Nanobody design against a Lactobacillus helix-turn-helix protein

The target was a helix-turn-helix domain-containing protein from Lactobacillus: MKIGQALKEERQKLGLTQEQMIKGIINKGHYSKIERGLESTSIDTLFRILLKHHIDISDFFNKVKDN

The starting nanobody, numbered sequentially rather than by an antibody scheme, was: QVQLQESGGGLVQAGGSLRLSCAVSGSLSSYNIMGWYRQAPGKQREFVASILSSGYAYYRDSVKGRFTISRDNAKNTVYLQMNSLKPEDTAVYYCNAIEITSYDYGEFYNYWGQGTQVTVSS

Predicted starting complex, target first:
Amino acid sequence: MKIGQALKEERQKLGLTQEQMIKGIINKGHYSKIERGLESTSIDTLFRILLKHHIDISDFFNKVKDN
Amino acid sequence: QVQLQESGGGLVQAGGSLRLSCAVSGSLSSYNIMGWYRQAPGKQREFVASILSSGYAYYRDSVKGRFTISRDNAKNTVYLQMNSLKPEDTAVYYCNAIEITSYDYGEFYNYWGQGTQVTVSS
């Protein structure tokens, strides 16, 4: 699974809007492109999003690993 | 081989303080995130604190304001300063490191120390 899709799934599981997911970290327009796989994000920014919402980093990256 | 070695655990009275250390083999800058987890008898391992290579720190709500995570790149060491300790903080504390090897393919290494016992008596 690509990072953007994994982020979208975690956000939807939590019932959050895109703005709620990233408030105080990046802007919504940038995040919308990240979810659609149109832009990448830095590892630091990704971790800030995951930690903000208490998403386990190892579990998240296990979802990203396709194989 | 990556090695994480915790130290600084022990027995302390409630209200006391301890400072845990995690010494990392090689360079601390090689790890995207360092963290502390804890496990009390009969409970699942739980997140305590983490620090990104950028210096941003995150805490479990129950320790926020009492615990401080920090890193010293020159000494290749991560610290957990634990203040105002409570009996509920009693656990084995584990150091954790994550190294991302392929961001786009979700490839990473997850490293764990052997743990250090913290016991808080009332």

All structures and binding outcomes here were predicted by computation, and none came from measurement.

1. The first step combined S54W in CDR2 with Y105W in CDR3. The binder's Ser54 had hydrogen-bonded to target Asp44, while its Tyr105 only grazed target Val64 and Lys65. The variant ranked lower than the starting design, which remained the baseline. It could not be placed reliably on the target, so its contacts were unknown. Losing the serine hydroxyl or accommodating either bulky tryptophan may have been responsible.

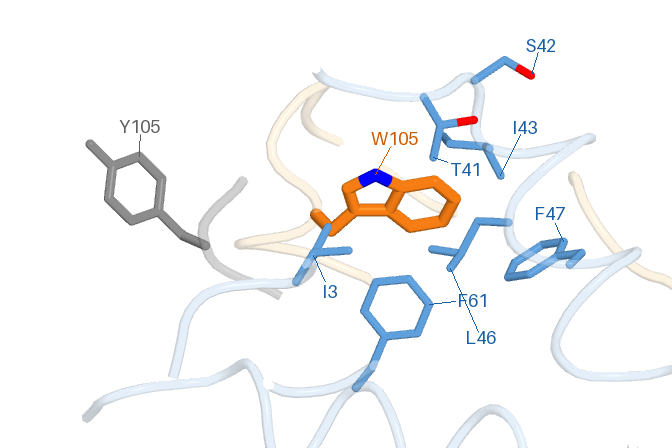
Y105W is shown with the variant overlaid on the earlier pose, the old side chain in gray, the new in orange, and target residues including Ile43, Phe47 and Phe61 in blue. Here and below, any dashes link polar atoms that lie close in one sampled model; the description keeps to bonds found in a majority of the models.

2. Y105F removed the hydroxyl from the binder's Tyr105, at the fringe of target Val64 and Lys65. The mutation was predicted to be tolerated, with no real gain, and was not kept. The phenylalanine made no consistent contact, suggesting that the hydroxyl had contributed little.

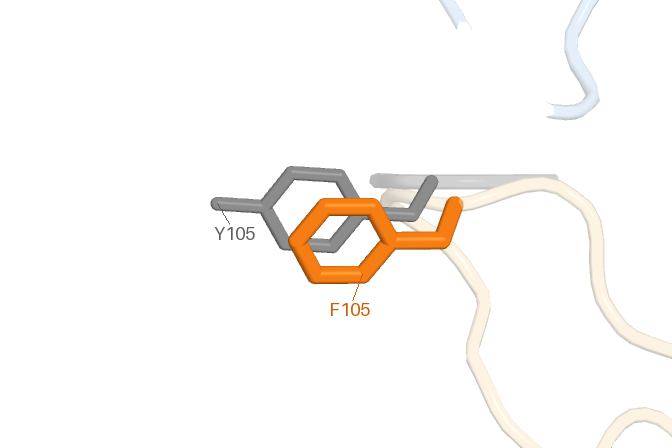
Y105F is shown with no target residue near enough to draw.

3. F108L replaced a CDR3 ring that lay against Ser58, Phe61 and Asn62 on a target helix. Predicted affinity was lower, and the baseline stood. No dependable binding orientation emerged, but leucine is also hydrophobic, so the size or flat face of the ring probably mattered.

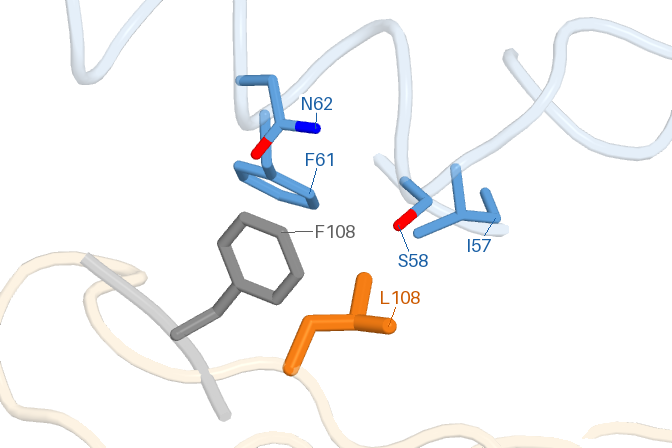
F108L is shown beside target Ile57, Ser58, Phe61 and Asn62.

4. This step made I33L, Y58D, Y105R and F108Y together. In the binder, Ile33 of CDR1 had touched target Phe47 and Ile57, and Tyr58 of CDR2 had touched target Leu51. Binder Tyr105 was peripheral, and Phe108 rested on target Ser58, Phe61 and Asn62. The combination ranked higher and became the baseline. The new Leu33 met target Phe47 and Leu51, Asp58 stayed against that leucine, and binder Leu52 now reached it too. Arg105 remained peripheral, while Tyr108 kept the ring packing and hydrogen-bonded to target Asn62. Better coverage of Leu51 or the added bond could have helped, but no mutation was isolated.

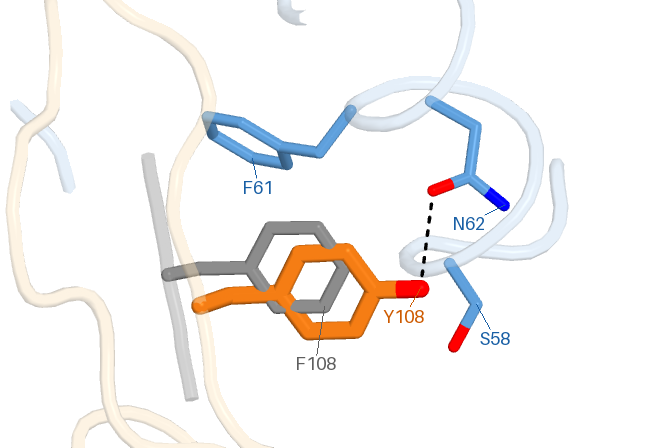
F108Y is shown with target Ser58, Phe61 and Asn62.

5. D58Y and Y108G changed the binder aspartate beside target Leu51 and the tyrosine that engaged target Ser58, Phe61 and Asn62. The pair was predicted to bind worse and was dropped. The restored Tyr58 still touched Leu51, but Gly108 had no lasting contact. Removing the ring, and perhaps loosening CDR3 with glycine, was the likelier cause.

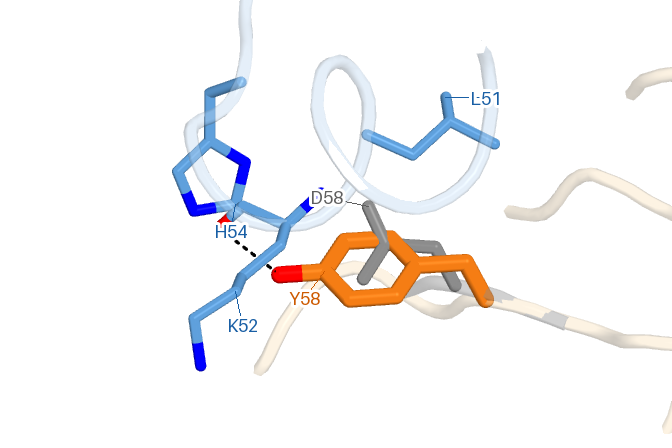
D58Y is shown near target Leu51, Lys52 and His54.

6. Y108F took away the binder hydroxyl that bonded to target Asn62. The variant ranked about level with the baseline, so Tyr108 stayed. Phenylalanine lay against target Ser58, Phe61 and Asn62, while binder Leu33 lost touch with target Leu51. The ring thus appeared to matter more than the hydrogen bond, which probably did not explain the gain in step 4.

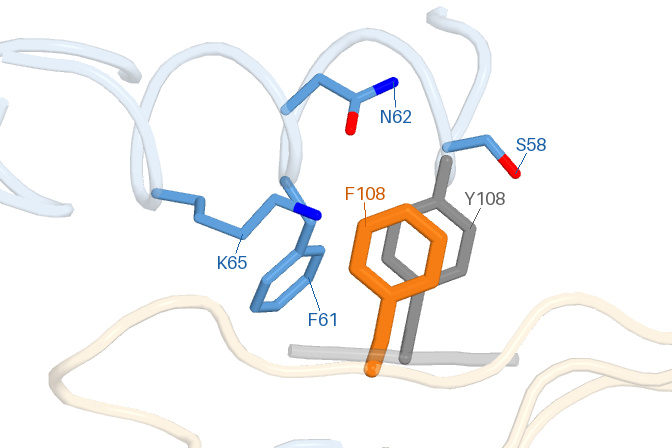
Y108F is shown against target Ser58, Phe61, Asn62 and Lys65.

7. I98F and Y103L both altered CDR3. Binder Ile98 had touched target Ile57, while Tyr103 had contacted target Ile3, Ile43 and Leu46 and hydrogen-bonded to the backbone of Thr41. Predicted affinity was higher, and both mutations were carried forward. Phe98 spanned target Phe47, Ile57 and Phe61, and Leu103 settled against target Ile3, Ile43 and Phe61. The backbone bond disappeared, as did one between binder Asn110 and target Ser58. Fuller burial of the target's aromatic side chains plausibly outweighed those losses.

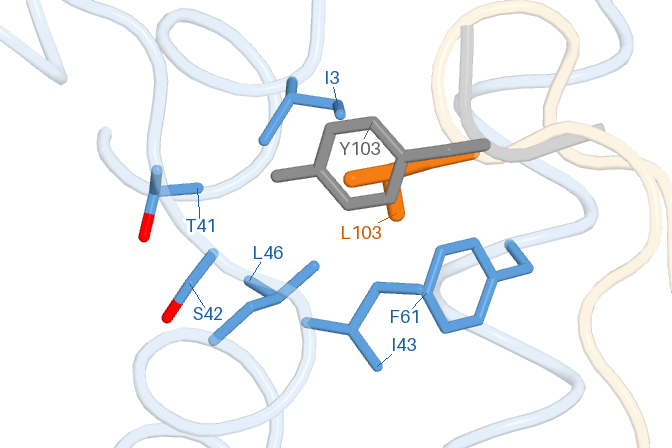
Y103L is shown among target residues including Ile3, Thr41, Ile43 and Phe61.

8. D58I was paired with G106I. Binder Asp58 had sat against target Leu51, and Gly106 of CDR3 had just brushed target Phe61, Val64 and Lys65. The result was inferior by the score and was set aside. Ile58 kept the Leu51 contact and Ile106 reached target Ile3, Val64 and Lys65, but binder Tyr108 lost its packing against target Ser58 and Asn62. A side chain at 106 may have disturbed the nearby ring.

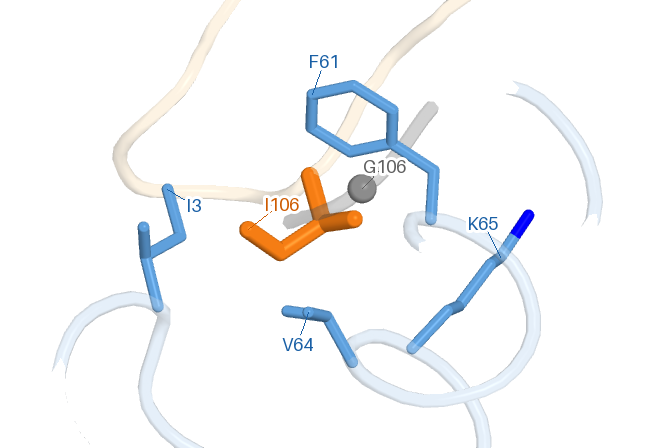
G106I is shown with target Ile3, Phe61, Val64 and Lys65.

9. S50L enlarged a CDR2 serine that scarcely reached target Leu51. Predicted affinity was essentially unchanged, and the serine was retained. The new leucine pressed against Leu51, but binder Leu52 and Tyr56 ceased to do so. The mutation seemed merely to change which residues covered the same surface.

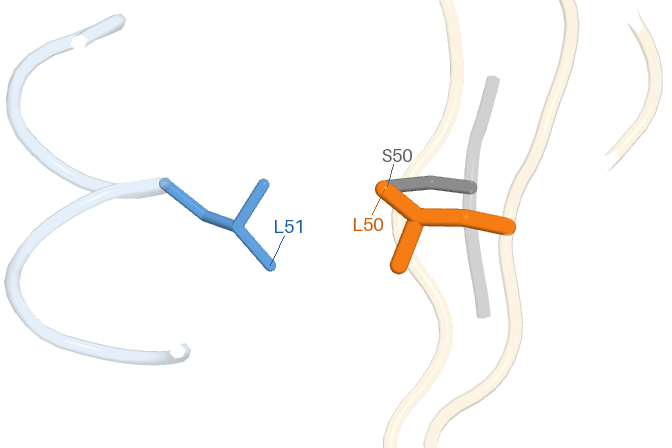
S50L is shown next to target Leu51.

10. L52M and Y108V came next. Binder Leu52 in CDR2 had covered target Phe47 and Leu51, and Tyr108 had lain along target Ser58, Phe61 and Asn62. Together they were predicted to be damaging, and neither was kept. Met52 touched target Asp44, Phe47 and Arg48, while Val108 reached only Phe61. Binder Asn110 regained its bond to target Ser58, but binder Asn32 and Phe98 lost target Phe47, and binder Tyr56 lost target Leu51. The result fitted a need for a ring at 108, although methionine may have contributed.

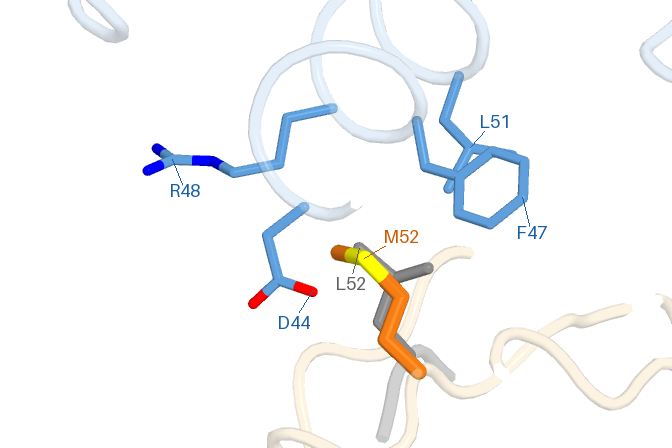
L52M is shown beside target Asp44, Phe47, Arg48 and Leu51.

11. I100V shortened a CDR3 side chain nestled among target Ile43, Phe47 and Phe61. This mutation was predicted to be advantageous and entered the baseline. Valine kept the same partners, and binder Phe98 additionally reached target Ser58. The smaller branched residue may have let the loop seat more comfortably while preserving hydrophobic contact.

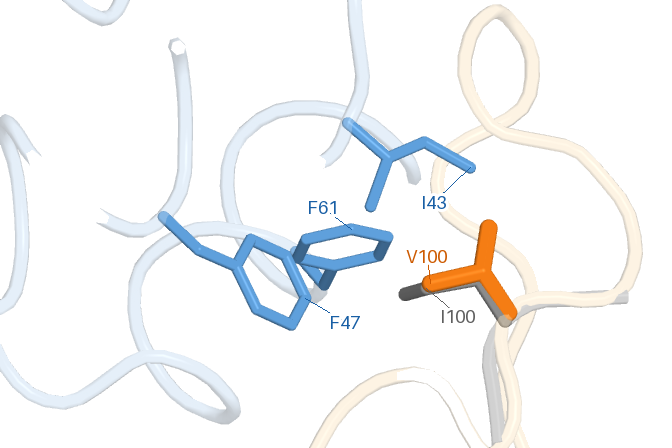
I100V is shown among target Ile43, Phe47 and Phe61.

12. D58Y was combined with T101I. Binder Asp58 had touched target Leu51, whereas Thr101 in CDR3 had no regular partner on the target. Superior by the score, this variant became the baseline. Tyr58 lay against Leu51, and Ile101 remained out of steady contact. Binder Leu33 picked up target Leu51 as Tyr56 lost it, and binder Leu103 gained target Leu46. Tyrosine may suit a leucine neighbor better than a charged aspartate does, or Ile101 may have shaped the loop; the step did not separate these effects.

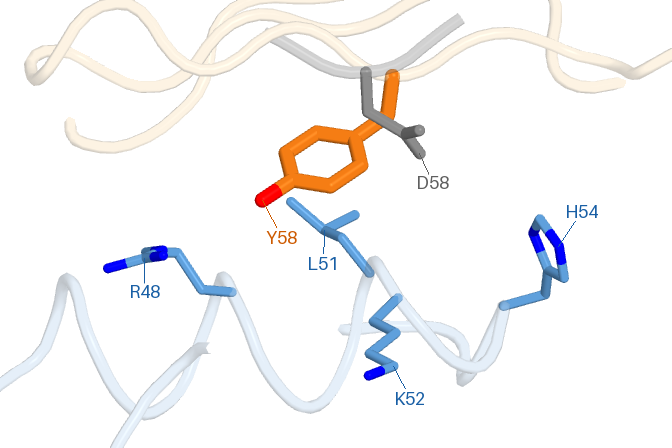
D58Y is shown with target Arg48, Leu51, Lys52 and His54.

13. F98Y and G106L changed the binder ring lying on target Phe47, Ile57, Ser58 and Phe61, and the glycine skirting Phe61, Val64 and Lys65. The variant ranked lower, leaving the baseline in place. Tyr98 hydrogen-bonded to the side chain and backbone of target Ser58 but left Phe61, while Leu106 packed against the glycine's former neighbors. Binder Leu52 gained target Arg48, Val100 lost target Phe61, and Tyr108 lost its packing on target Ser58 and its bond to Asn62. The new contacts apparently did not repay the disturbance around Phe61, which either mutation could have caused.

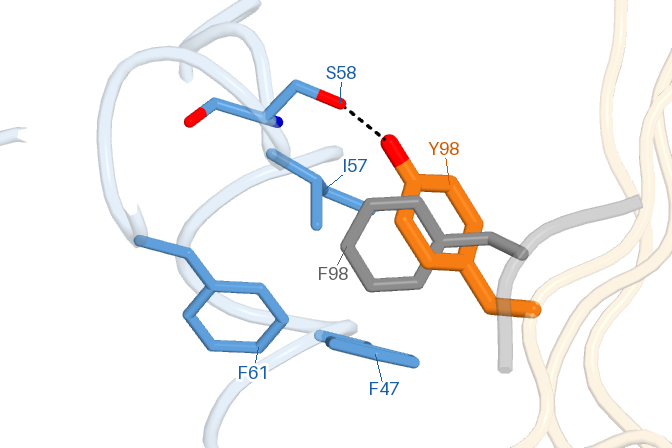
F98Y is shown against target Phe47, Ile57, Ser58 and Phe61.

14. S54R and G106V replaced the binder serine bonded to target Asp44 and the same lightly engaged glycine. The design was predicted to bind worse and was not adopted. Arg54 formed a salt bridge with Asp44, and Val106 met target Phe61, Val64 and Lys65, yet binder Tyr108 again lost packing against target Ser58 and Asn62. This recurring disturbance suggested that the loop needed glycine's small size or backbone freedom, though position 106 was never changed alone.

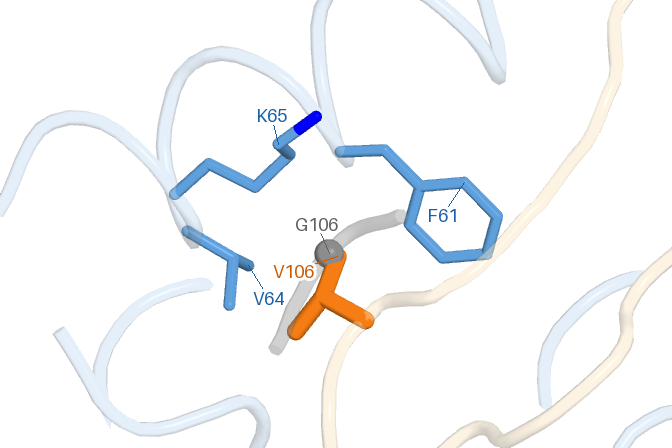
G106V is shown near target Phe61, Val64 and Lys65.

15. F98L exchanged the binder ring spanning target Phe47, Ile57, Ser58 and Phe61 for a smaller aliphatic group. Predicted affinity was lower, so Phe98 stayed. Leucine reached only Phe47 and Ile57. Elsewhere, binder Tyr108 lost packing against target Asn62, and binder Leu52 gained target Arg48. Phenylalanine's reach across to Phe61 probably explained its advantage.

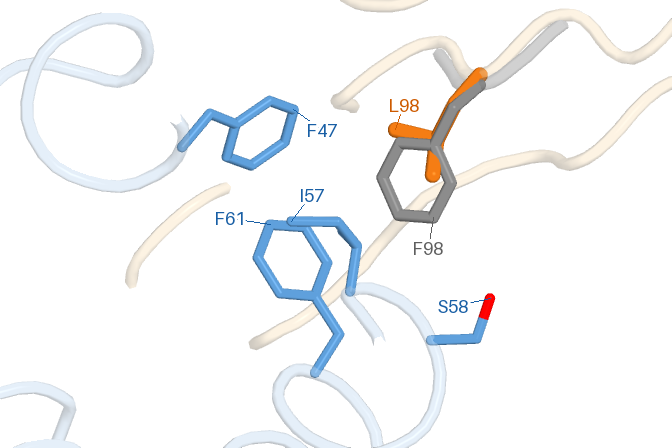
F98L is shown with target Phe47, Ile57, Ser58 and Phe61.

16. L33Y and Y56E altered the CDR1 leucine on target Phe47 and Leu51 and the CDR2 tyrosine on target Arg48. The variant ranked far lower and was discarded. Tyr33 touched target Phe47, Leu51 and Ile57, and Glu56 made a salt bridge with Arg48. However, binder Ser54 lost its bond to target Asp44, Phe98 lost target Ser58, and Val100 lost target Phe61. The larger residue at 33 may have wedged the surfaces apart, or an ion pair may have been a poor substitute for the ring at 56.

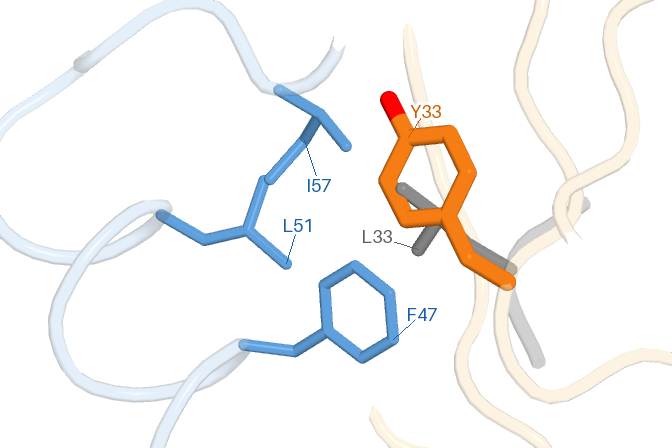
L33Y is shown beside target Phe47, Leu51 and Ile57.

The best design came from step 12 and ranked far higher than the start, with a confidently predicted interface. It carried I33L, I98F, I100V, T101I, Y103L, Y105R and F108Y.

Its sequence was: QVQLQESGGGLVQAGGSLRLSCAVSGSLSSYNLMGWYRQAPGKQREFVASILSSGYAYYRDSVKGRFTISRDNAKNTVYLQMNSLKPEDTAVYYCNAFEVISLDRGEYYNYWGQGTQVTVSS

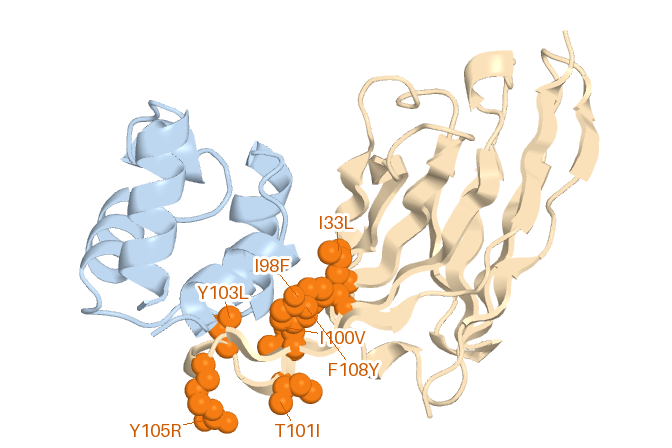
The whole final complex is shown with the target in pale blue, the binder in pale orange and the side chains that differ from the start as orange spheres.

The predictions favored closely fitted hydrophobic coverage of the target's helices, centered on Ile43, Phe47, Leu51, Ile57 and Phe61. In the binder's CDR3, that meant phenylalanine at 98, a compact valine at 100 and either phenylalanine or tyrosine at 108. Leucine at 103 also fitted, although it arrived together with Phe98. In the other loops, the favored design placed Asn32 against target Ile43 and Phe47, leucines at 33 and 52 over target Phe47 and Leu51, and tyrosines at 56 and 58 against target Arg48 and Leu51, respectively. Binder Ser54 and Asn110 supplied hydrogen bonds to target Asp44 and Ser58.

The predictions most clearly disfavored removing the rings at binder positions 98 and 108. Paired mutations also argued, less directly, against replacing Gly106, putting bulky residues at 33 or 54, or adding a hydroxyl at 98. Variants that gained salt bridges or hydrogen bonds while losing central packing ranked lower, so the predictions favored preserving that packing first.